# Editing a minibinder against a DUF4390 domain-containing protein

Our target was a DUF4390 domain-containing protein, or possibly one domain of it: MKKFARNMLFTAGFLLFHAFYAHAIENINMEIQKNNSFLTVKAHIIPSQEFIDDFKNGLSKNILILVELYRRWSIIPDEFISGVQIQRILIPDPIKDEFIIKTLEGDKLTEKRFKNWQEALDWALKTEPIKIANINNVDRGKYYIKITVESNIKKLPSVLEHILFFIPTYEKKITKESEYFRLP

We began with this 71-residue minibinder: MEREFEILYARVRKENNYIYLSLYFYDKDEGKYIFAALRLKRDKKGKNKYYFKYLNKKYYLTEEQVKKILS

Folding the sequences together gives this model.
């Protein structure tokens, strides 16, 4: 009795712990580049196997990507300099045997279609280079990039474009900060 | 004349004594929906109103909008 009950409690505790810490996104890789005009950031999102399996099995996914530039200060709070916000909605279409990725950034809503789930995820989980700052418009100082990615399981049908963002995302998010660097 | 716009979704984040917005809004003057991360600023002179900037344009919030976002 005691050994069996202990093993069940350990197993139940392990399962609860697993469910509590389950993440849709495992990691974020970032690439920061500076040229004469712009500071750019590329994000590469590393999904969990659960995220991949959900998408393969016909579940839609919603990814919110927030890329922020902050200025680090010694004696006052860090200063938000600029931010770019990208939403991607990943929609399996089993009737057409396609995968649809809708992207909202600024005033642009675009759509891309793939016949292969792997190609759809590979594209959807990487950003184009994001121009986060004009080098000519930043003060001399110490800065860092902060990337936040949120994902959830539930989403609205794609026909409701105007209300894509009024549904609260579940709090399944990961944040990554860069090392400090100097600008301009 | 102040810009006319409608907020469809806002998420507030308070950090380092600043208020940040993840915002989806319809700009009635431009006829565009805009999804952006912005800092909420306060005009302490004259009007004592909140506003944000997007592409060098000021958007002043009504008292109703401020109450809805910050409550």
């Amino acid at each position: 009795m005691k050994k069996f009950a202990r093993n069940m409690l350990f197993t139940a505790g392990f399962l609860l712990f697993h469910a509590f810490y389950a993440h849709a996104i495992e990691n974020i890789n970032m690439e920061i580049q500076k040229n004469n005009s712009f500071l750019t950031v590329k994000a590469h999102i590393i999904p969990s196997q659960e995220f991949i399996d959900d998408f393969k099995n016909g579940l839609s996914k919603n990814i919110l990507i927030l890329v922020e530039l902050y200025r680090r200060w010694s004696i006052i709070p860090d200063e938000f300099i600029s931010g770019v916000q990208i939403q991607r909605i990943l929609i399996p279409d089993p009737i057409k045997d396609e995968f649809i990725i809708k992207t909202l950034e600024g005033d642009k809503l675009t759509e891309k279609r793939f016949k292969n789930w792997q190609e759809a995820l590979d594209w959807a989980l990487k950003t184009e280079p994001i121009k986060i700052a004009n080098i000519n418009n930043v003060d001399r100082g110490k800065y860092y990039i902060k990337i936040t990615v949120e994902s959830n399981i539930k989403k609205l049908p794609s026909v409701l474009e105007h209300i894509l963002f009024f549904i609260p995302t579940y709090e399944k998010k990961i944040t990554k900060e860069s090392e400090y660097f100097r600008l301009p | 004349m102040e810009r006319e716009f409608e907020i469809l979704y806002a998420r507030v984040r308070k950090e380092n004594n600043y208020i940040y917005l993840s915002l989806y809004f319809y700009d009635k003057d431009e006829g565009k929906y805009i999804f952006a991360a912005l800092r909420l600023k306060r005009d302490k002179k004259g009007k004592n109103k909140y506003y944000f900037k997007y592409l060098n344009k000021k958007y002043y919030l009504t008292e109703e909008q401020v109450k809805k976002i910050l409550s």

The site lay across the target's β-strands and nearby loops. It offered hydrophobic side chains such as L66, F80, L104 and F166, polar ones such as Y70, Q85 and Q87, and charges including E68, E79, D107, K146 and E150.

Every structure here, and every gain, loss or tie, was estimated by computation rather than measured. A script made each trial's edits on the running best, initially the starting design, which could not be placed reliably on the target.

## Trial 1: Y9F/N17L/F35I

Y9F/N17L/F35I gave a poorer predicted binder than the start. The edits removed a hydroxyl from the binder's first strand, made a loop residue hydrophobic and replaced a third-strand ring with a branched side chain. Neither design had a dependable pose, so contacts could not explain the decline.

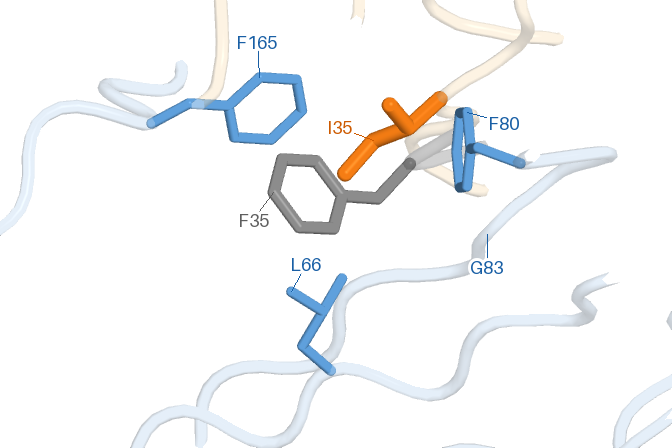
F35I near target L66, F80, G83 and F165, with the old binder laid onto the new pose, the old side chain gray, the new one orange and target residues blue. Dashes in these pictures mark polar contacts in a single prediction; the text follows the consensus of the predictions, so the two can differ.

## Trial 2: R13K/E15S/E30K

R13K/E15S/E30K, also made on the start, was inferior by the score. Replacing glutamates in the first strand and a loop made the binder more positive, but its placement remained too uncertain to blame any interaction.

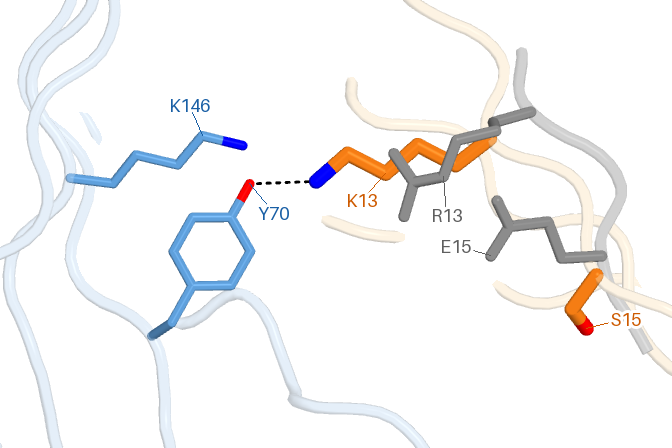
R13K/E15S near target Y70 and K146, with the old binder laid onto the new pose.

## Trial 3: L8Y/N16G

With L8Y/N16G, predicted binding was about the same. An extra ring on the binder's first strand and a flexible glycine in a loop left the pose unresolved, and the start remained the running best.

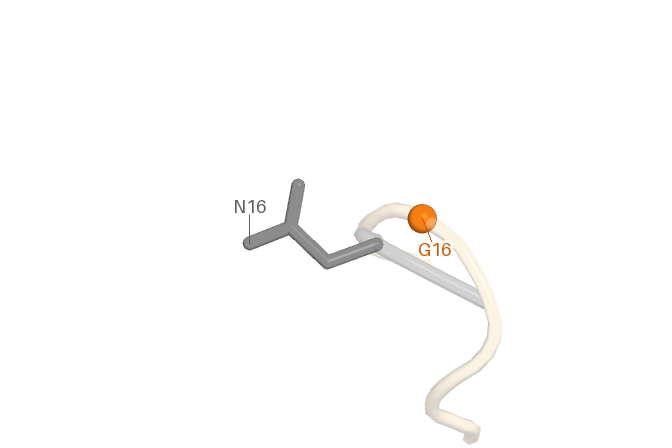
N16G, with the old binder laid onto the new pose and no target residue near enough to draw.

## Trial 4: Y9N/S22Q/F35M

The Y9N/S22Q/F35M variant was expected to be a far stronger binder, and it became the running best. We now had a credible pose. On the binder's first strand, N9 lay against target F166 and hydrogen-bonded to its backbone. On the second, Q22 touched target L66, Q85 and F166 and hydrogen-bonded to Q85, plausibly reaching where serine could not. On the third, M35 nestled among target Q85, Q87, L104, F165 and F166, while its backbone bonded to that of target G106. This trial alone could not divide the credit.

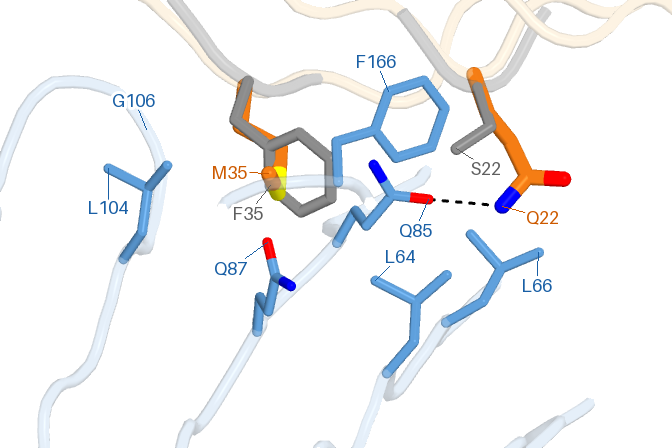
S22Q/F35M among target L66, Q85, Q87, L104, G106 and F166.

## Trial 5: Q22R/R39L

Q22R/R39L produced a far poorer predicted binder and was dropped. Binder Q22 had hydrogen-bonded to target Q85, and third-strand R39 had rested on target F80; afterwards, no reliable pose remained. A long, charged arginine may have fitted badly beside target L66 and F166, although the leucine could also have contributed.

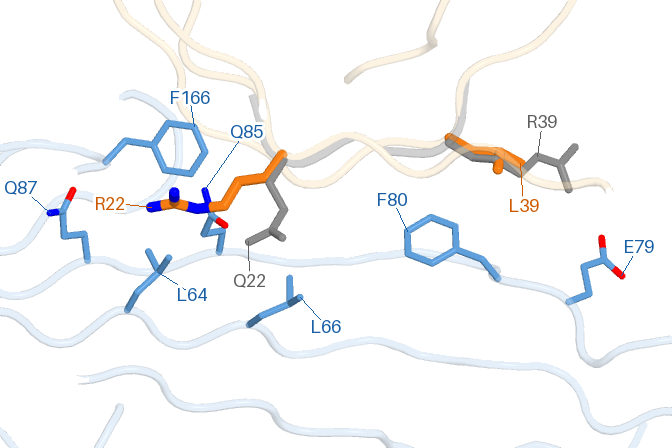
Q22R/R39L near target L66, E79, F80, Q85 and F166, with the variant laid onto the earlier pose.

## Trial 6: M35F

M35F, which restored the original phenylalanine, was inferior by the score. The residue kept its backbone bond to target G106 and its contacts with Q85, Q87 and L104, but exchanged target F165 and F166 for L64 and I86. Elsewhere, binder R13 lost its hydrogen bond to target Y70. Methionine stayed, and in this background its flexibility may have let the whole interface settle better.

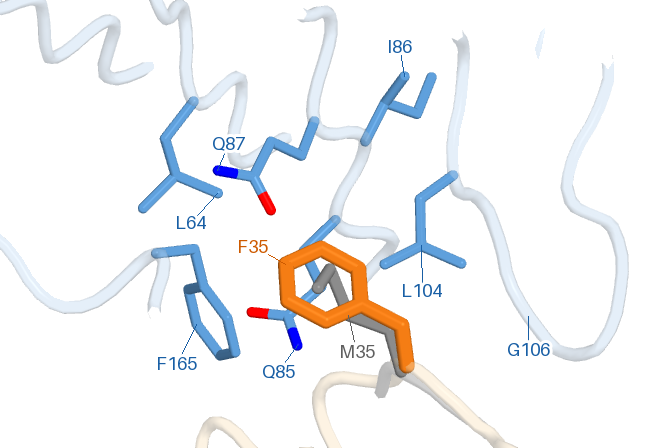
M35F among target L64, Q85, I86, Q87, L104, G106 and F165.

## Trial 7: N9W/R11F

N9W/R11F was expected to make a weaker binder and was not kept. On the binder's first strand, N9 had hydrogen-bonded to the backbone of target F166, and R11 had formed a salt bridge with target E150. Now W9 leaned on target I167 and P168, and F11 on target P168 and Y170. The aromatic packing apparently did not repay the lost polar interactions.

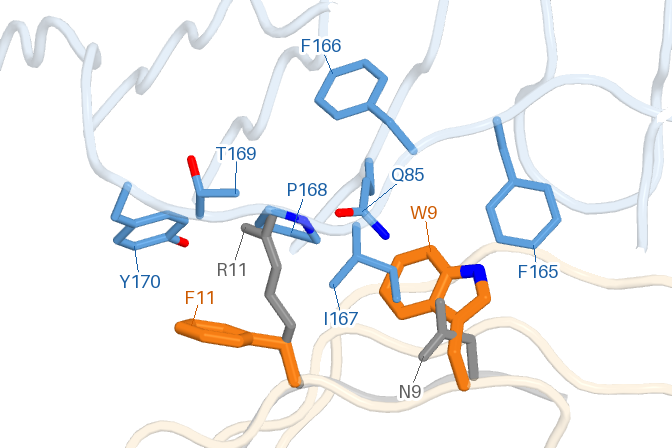
N9W/R11F beside target F166, I167, P168 and Y170.

## Trial 8: Y24R/Y33W

By the score, Y24R/Y33W was far inferior, so both tyrosines stayed. The binder's second-strand Y24 had covered target L104 and F166, whereas third-strand Y33 had only grazed target G106 and D107. The variant could not be positioned with confidence. Putting a charge against hydrophobic residues was one plausible cause, but the bulkier tryptophan was never tested separately.

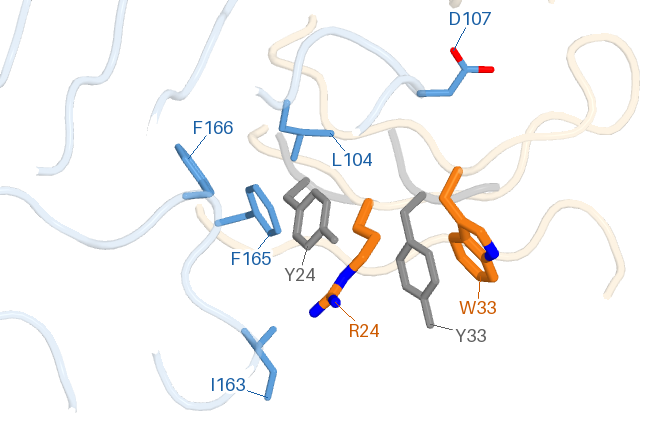
Y24R/Y33W near target L104, D107, F165 and F166, with the variant laid onto the earlier pose.

## Trial 9: Y20I

Y20I alone yielded a far better predicted binder, the new running best. On the binder's second strand, tyrosine had contacted target Y70 and F80, while isoleucine touched only F80. Meanwhile, binder R11 traded its packing against target F166 for a hydrogen bond to the backbone of target P168. A compact, β-branched side chain suits a strand and may have fitted beside target F80 with less crowding, though the contacts did not explain the size of the gain.

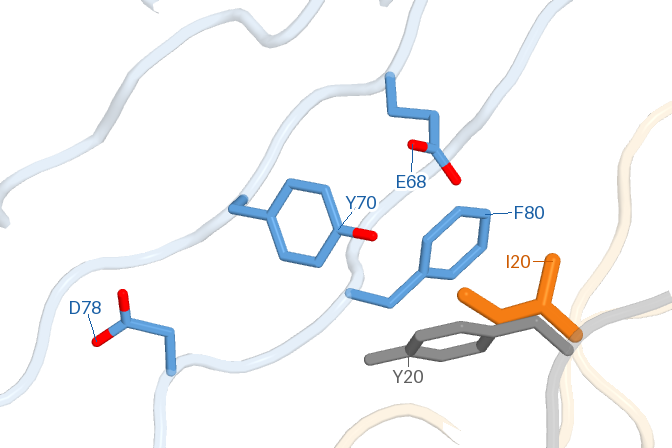
Y20I beside target E68, Y70, D78 and F80.

## Trial 10: I20F/Q22H/Y24A

The I20F/Q22H/Y24A variant was expected to be a much weaker binder and was discarded. Along the binder's second strand, I20 had met target F80, Q22 had bonded to target Q85, and Y24 had lain against target L104, F165 and F166. With that row rewritten, the pose became uncertain. Renewed bulk, histidine's shorter reach and the missing tyrosine ring were all possible causes.

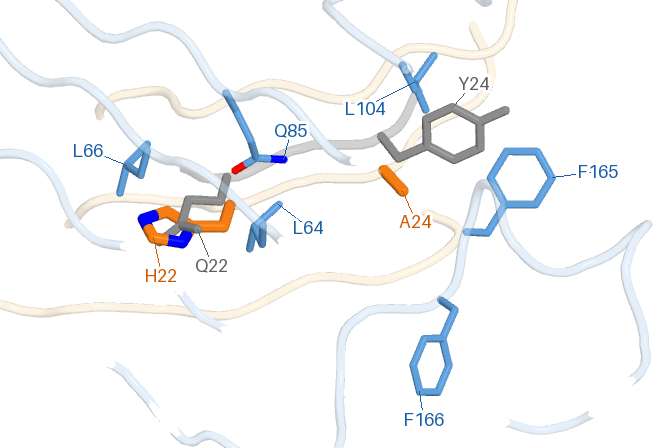
Q22H/Y24A near target L66, Q85, L104, F165 and F166.

## Trial 11: Y24L/K53E

Y24L/K53E came out about level by the score, leaving the running best unchanged. Where binder Y24 had packed against the hydrophobic patch, leucine merely brushed target L104, L164 and F166. Binder position 53, on the fourth strand, made no lasting contact either way. New interactions, between binder N9 and target F166 and between binder Y54 and the backbone of target D107, may have compensated for the looser packing.

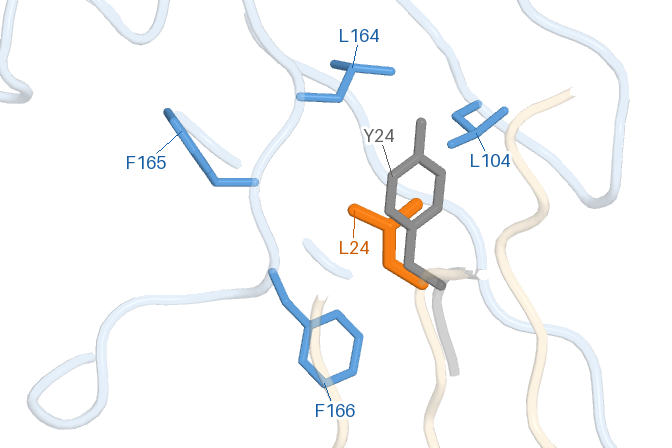
Y24L near target L104, L164, F165 and F166.

## Trial 12: R11P/I20V

A far poorer predicted binder came from R11P/I20V, and neither edit was kept. Binder R11 had engaged target E150 and the P168 backbone, and binder I20 had touched target F80, but the variant had no trustworthy placement. Proline removes the charge and lacks the backbone NH used in strand pairing, making it a likely culprit, though the shorter valine could have added to the loss.

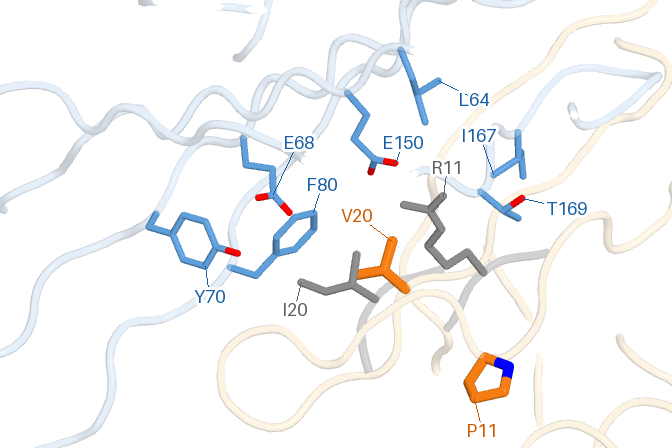
R11P/I20V near target Y70, F80, E150 and I167, with the variant laid onto the earlier pose.

## Trial 13: R11T/A36L

R11T/A36L was far inferior by the score and was set aside. Binder T11 only skimmed target Y170, having lost arginine's salt bridge to target E150 and its bond to target P168. On the binder's third strand, position 36 went from a faint contact with target Q85 to a hydrogen bond through its own backbone. Since threonine suits strands, this suggested that arginine's reach and charge mattered, although leucine's effect could not be separated.

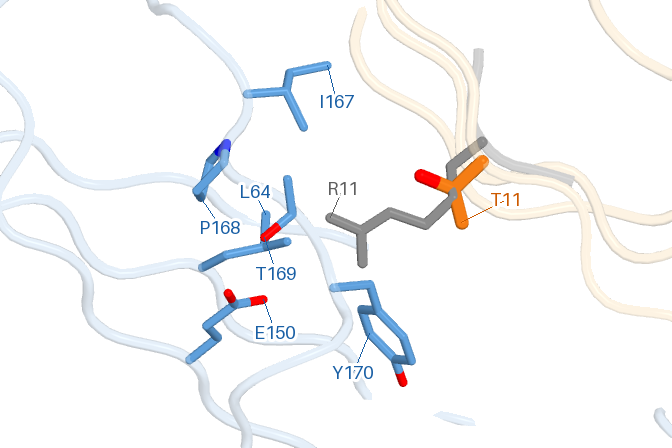
R11T near target E150, I167, P168 and Y170.

## Trial 14: M35F

M35F, this time in a binder carrying I20, gave a comparable predicted binder, and methionine was retained. Phenylalanine preserved the contacts with target Q85, Q87, L104 and G106 and added L64 and I86. The backbones of binder L23 and A36 also gained hydrogen bonds to target Q85. Unlike in trial 6, methionine had no packing against target F165 or F166 to give up, which may explain why the same edit was now tolerated.

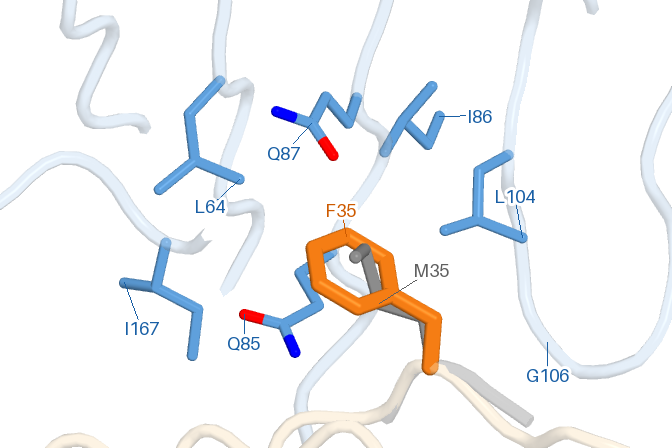
M35F among target L64, Q85, I86, Q87, L104, G106 and I167.

## Trial 15: R39E/G46D

With R39E/G46D, the design was expected to be a stronger binder and became the running best. On the binder's third strand, E39 still rested on target F80 but lost arginine's salt bridge to target E79. Binder loop position 46 had no persistent contact before or after. Binder Y18 gained packing against target F80, while binder R11 lost its bond to target P168. These contacts did not readily explain the improvement, and either edit could have been responsible.

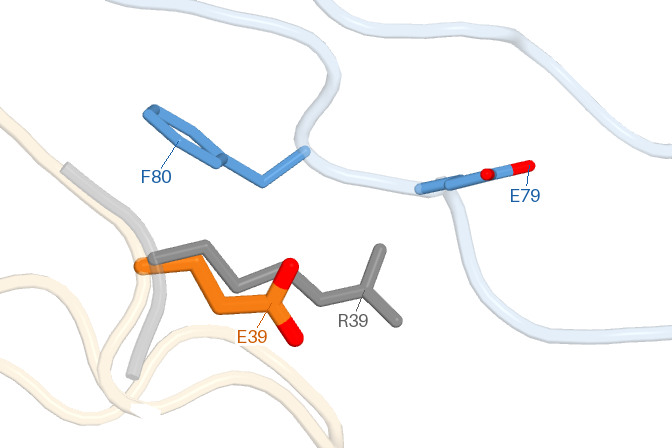
R39E beside target E79 and F80.

## Trial 16: N17G/A36P/N56D

N17G/A36P/N56D made a poorer predicted binder and was not carried forward. In the binder's loops, G17 lost a glancing contact with target P77, and D56 picked one up with target N137. Binder P36 made a backbone hydrogen bond to target Q85, which alanine had scarcely reached, but binder K32 stopped packing against target D107. Proline may have strained the third strand, though the loop edits could also have mattered.

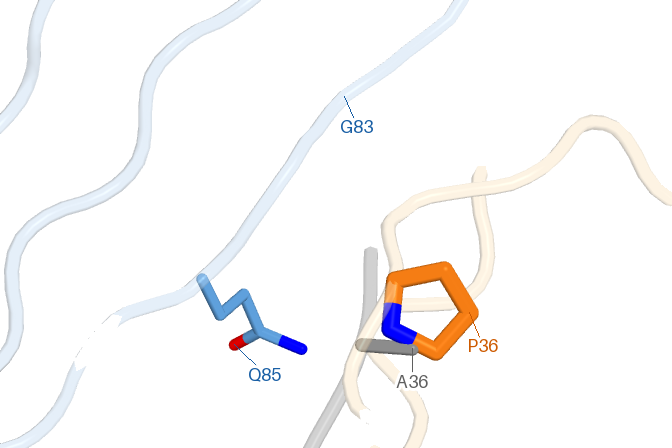
A36P beside target G83 and Q85.

## What this target wants from a binder

The overall best came from trial 15 and carried Y9N/Y20I/S22Q/F35M/R39E/G46D. It was a far better predicted binder than the start, with a confidently modelled interface and this sequence: MEREFEILNARVRKENNYIILQLYFYDKDEGKYIMAALELKRDKKDKNKYYFKYLNKKYYLTEEQVKKILS

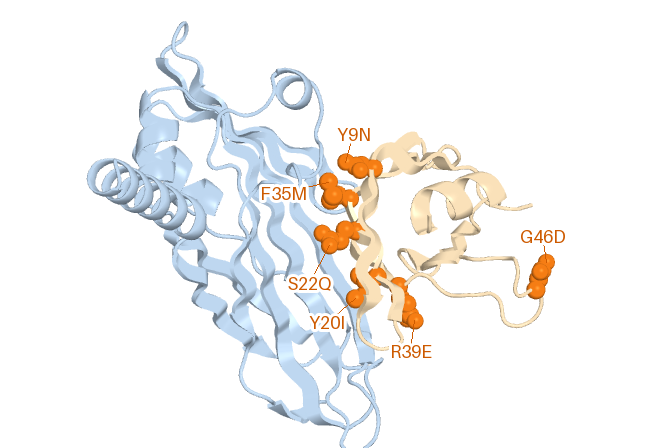
The final complex, with the target pale blue, the binder pale orange and side chains that differ from the start as orange spheres.

The predictions favored a sheet whose first strand offered polar and charged side chains. Binder R11, R13 and E15 formed salt bridges with target E150, E68 and K146, respectively, while binder N9 lay against target F166. Every variant replacing R11 fared worse, although each carried another edit.

On the binder's second strand, the clearest preference was for isoleucine over tyrosine at position 20, facing target F80, which binder Y18 and E39 also touched. The favored designs had glutamine at 22, hydrogen-bonding to target Q85, and tyrosine at 24 near target L104, where leucine also appeared tolerable. On the third strand, position 35 combined hydrophobic packing with a backbone bond to target G106, and methionine matched or beat phenylalanine. Binder K32 added a salt bridge to target D107.

The predictions disfavored variants with proline in these strands, arginine at binder position 22 or 24, or large rings replacing N9 and R11, though all of that evidence came from combined edits. They also gave no automatic reward for extra contacts: the largest gain from a lone edit came with a smaller side chain that touched less of the target.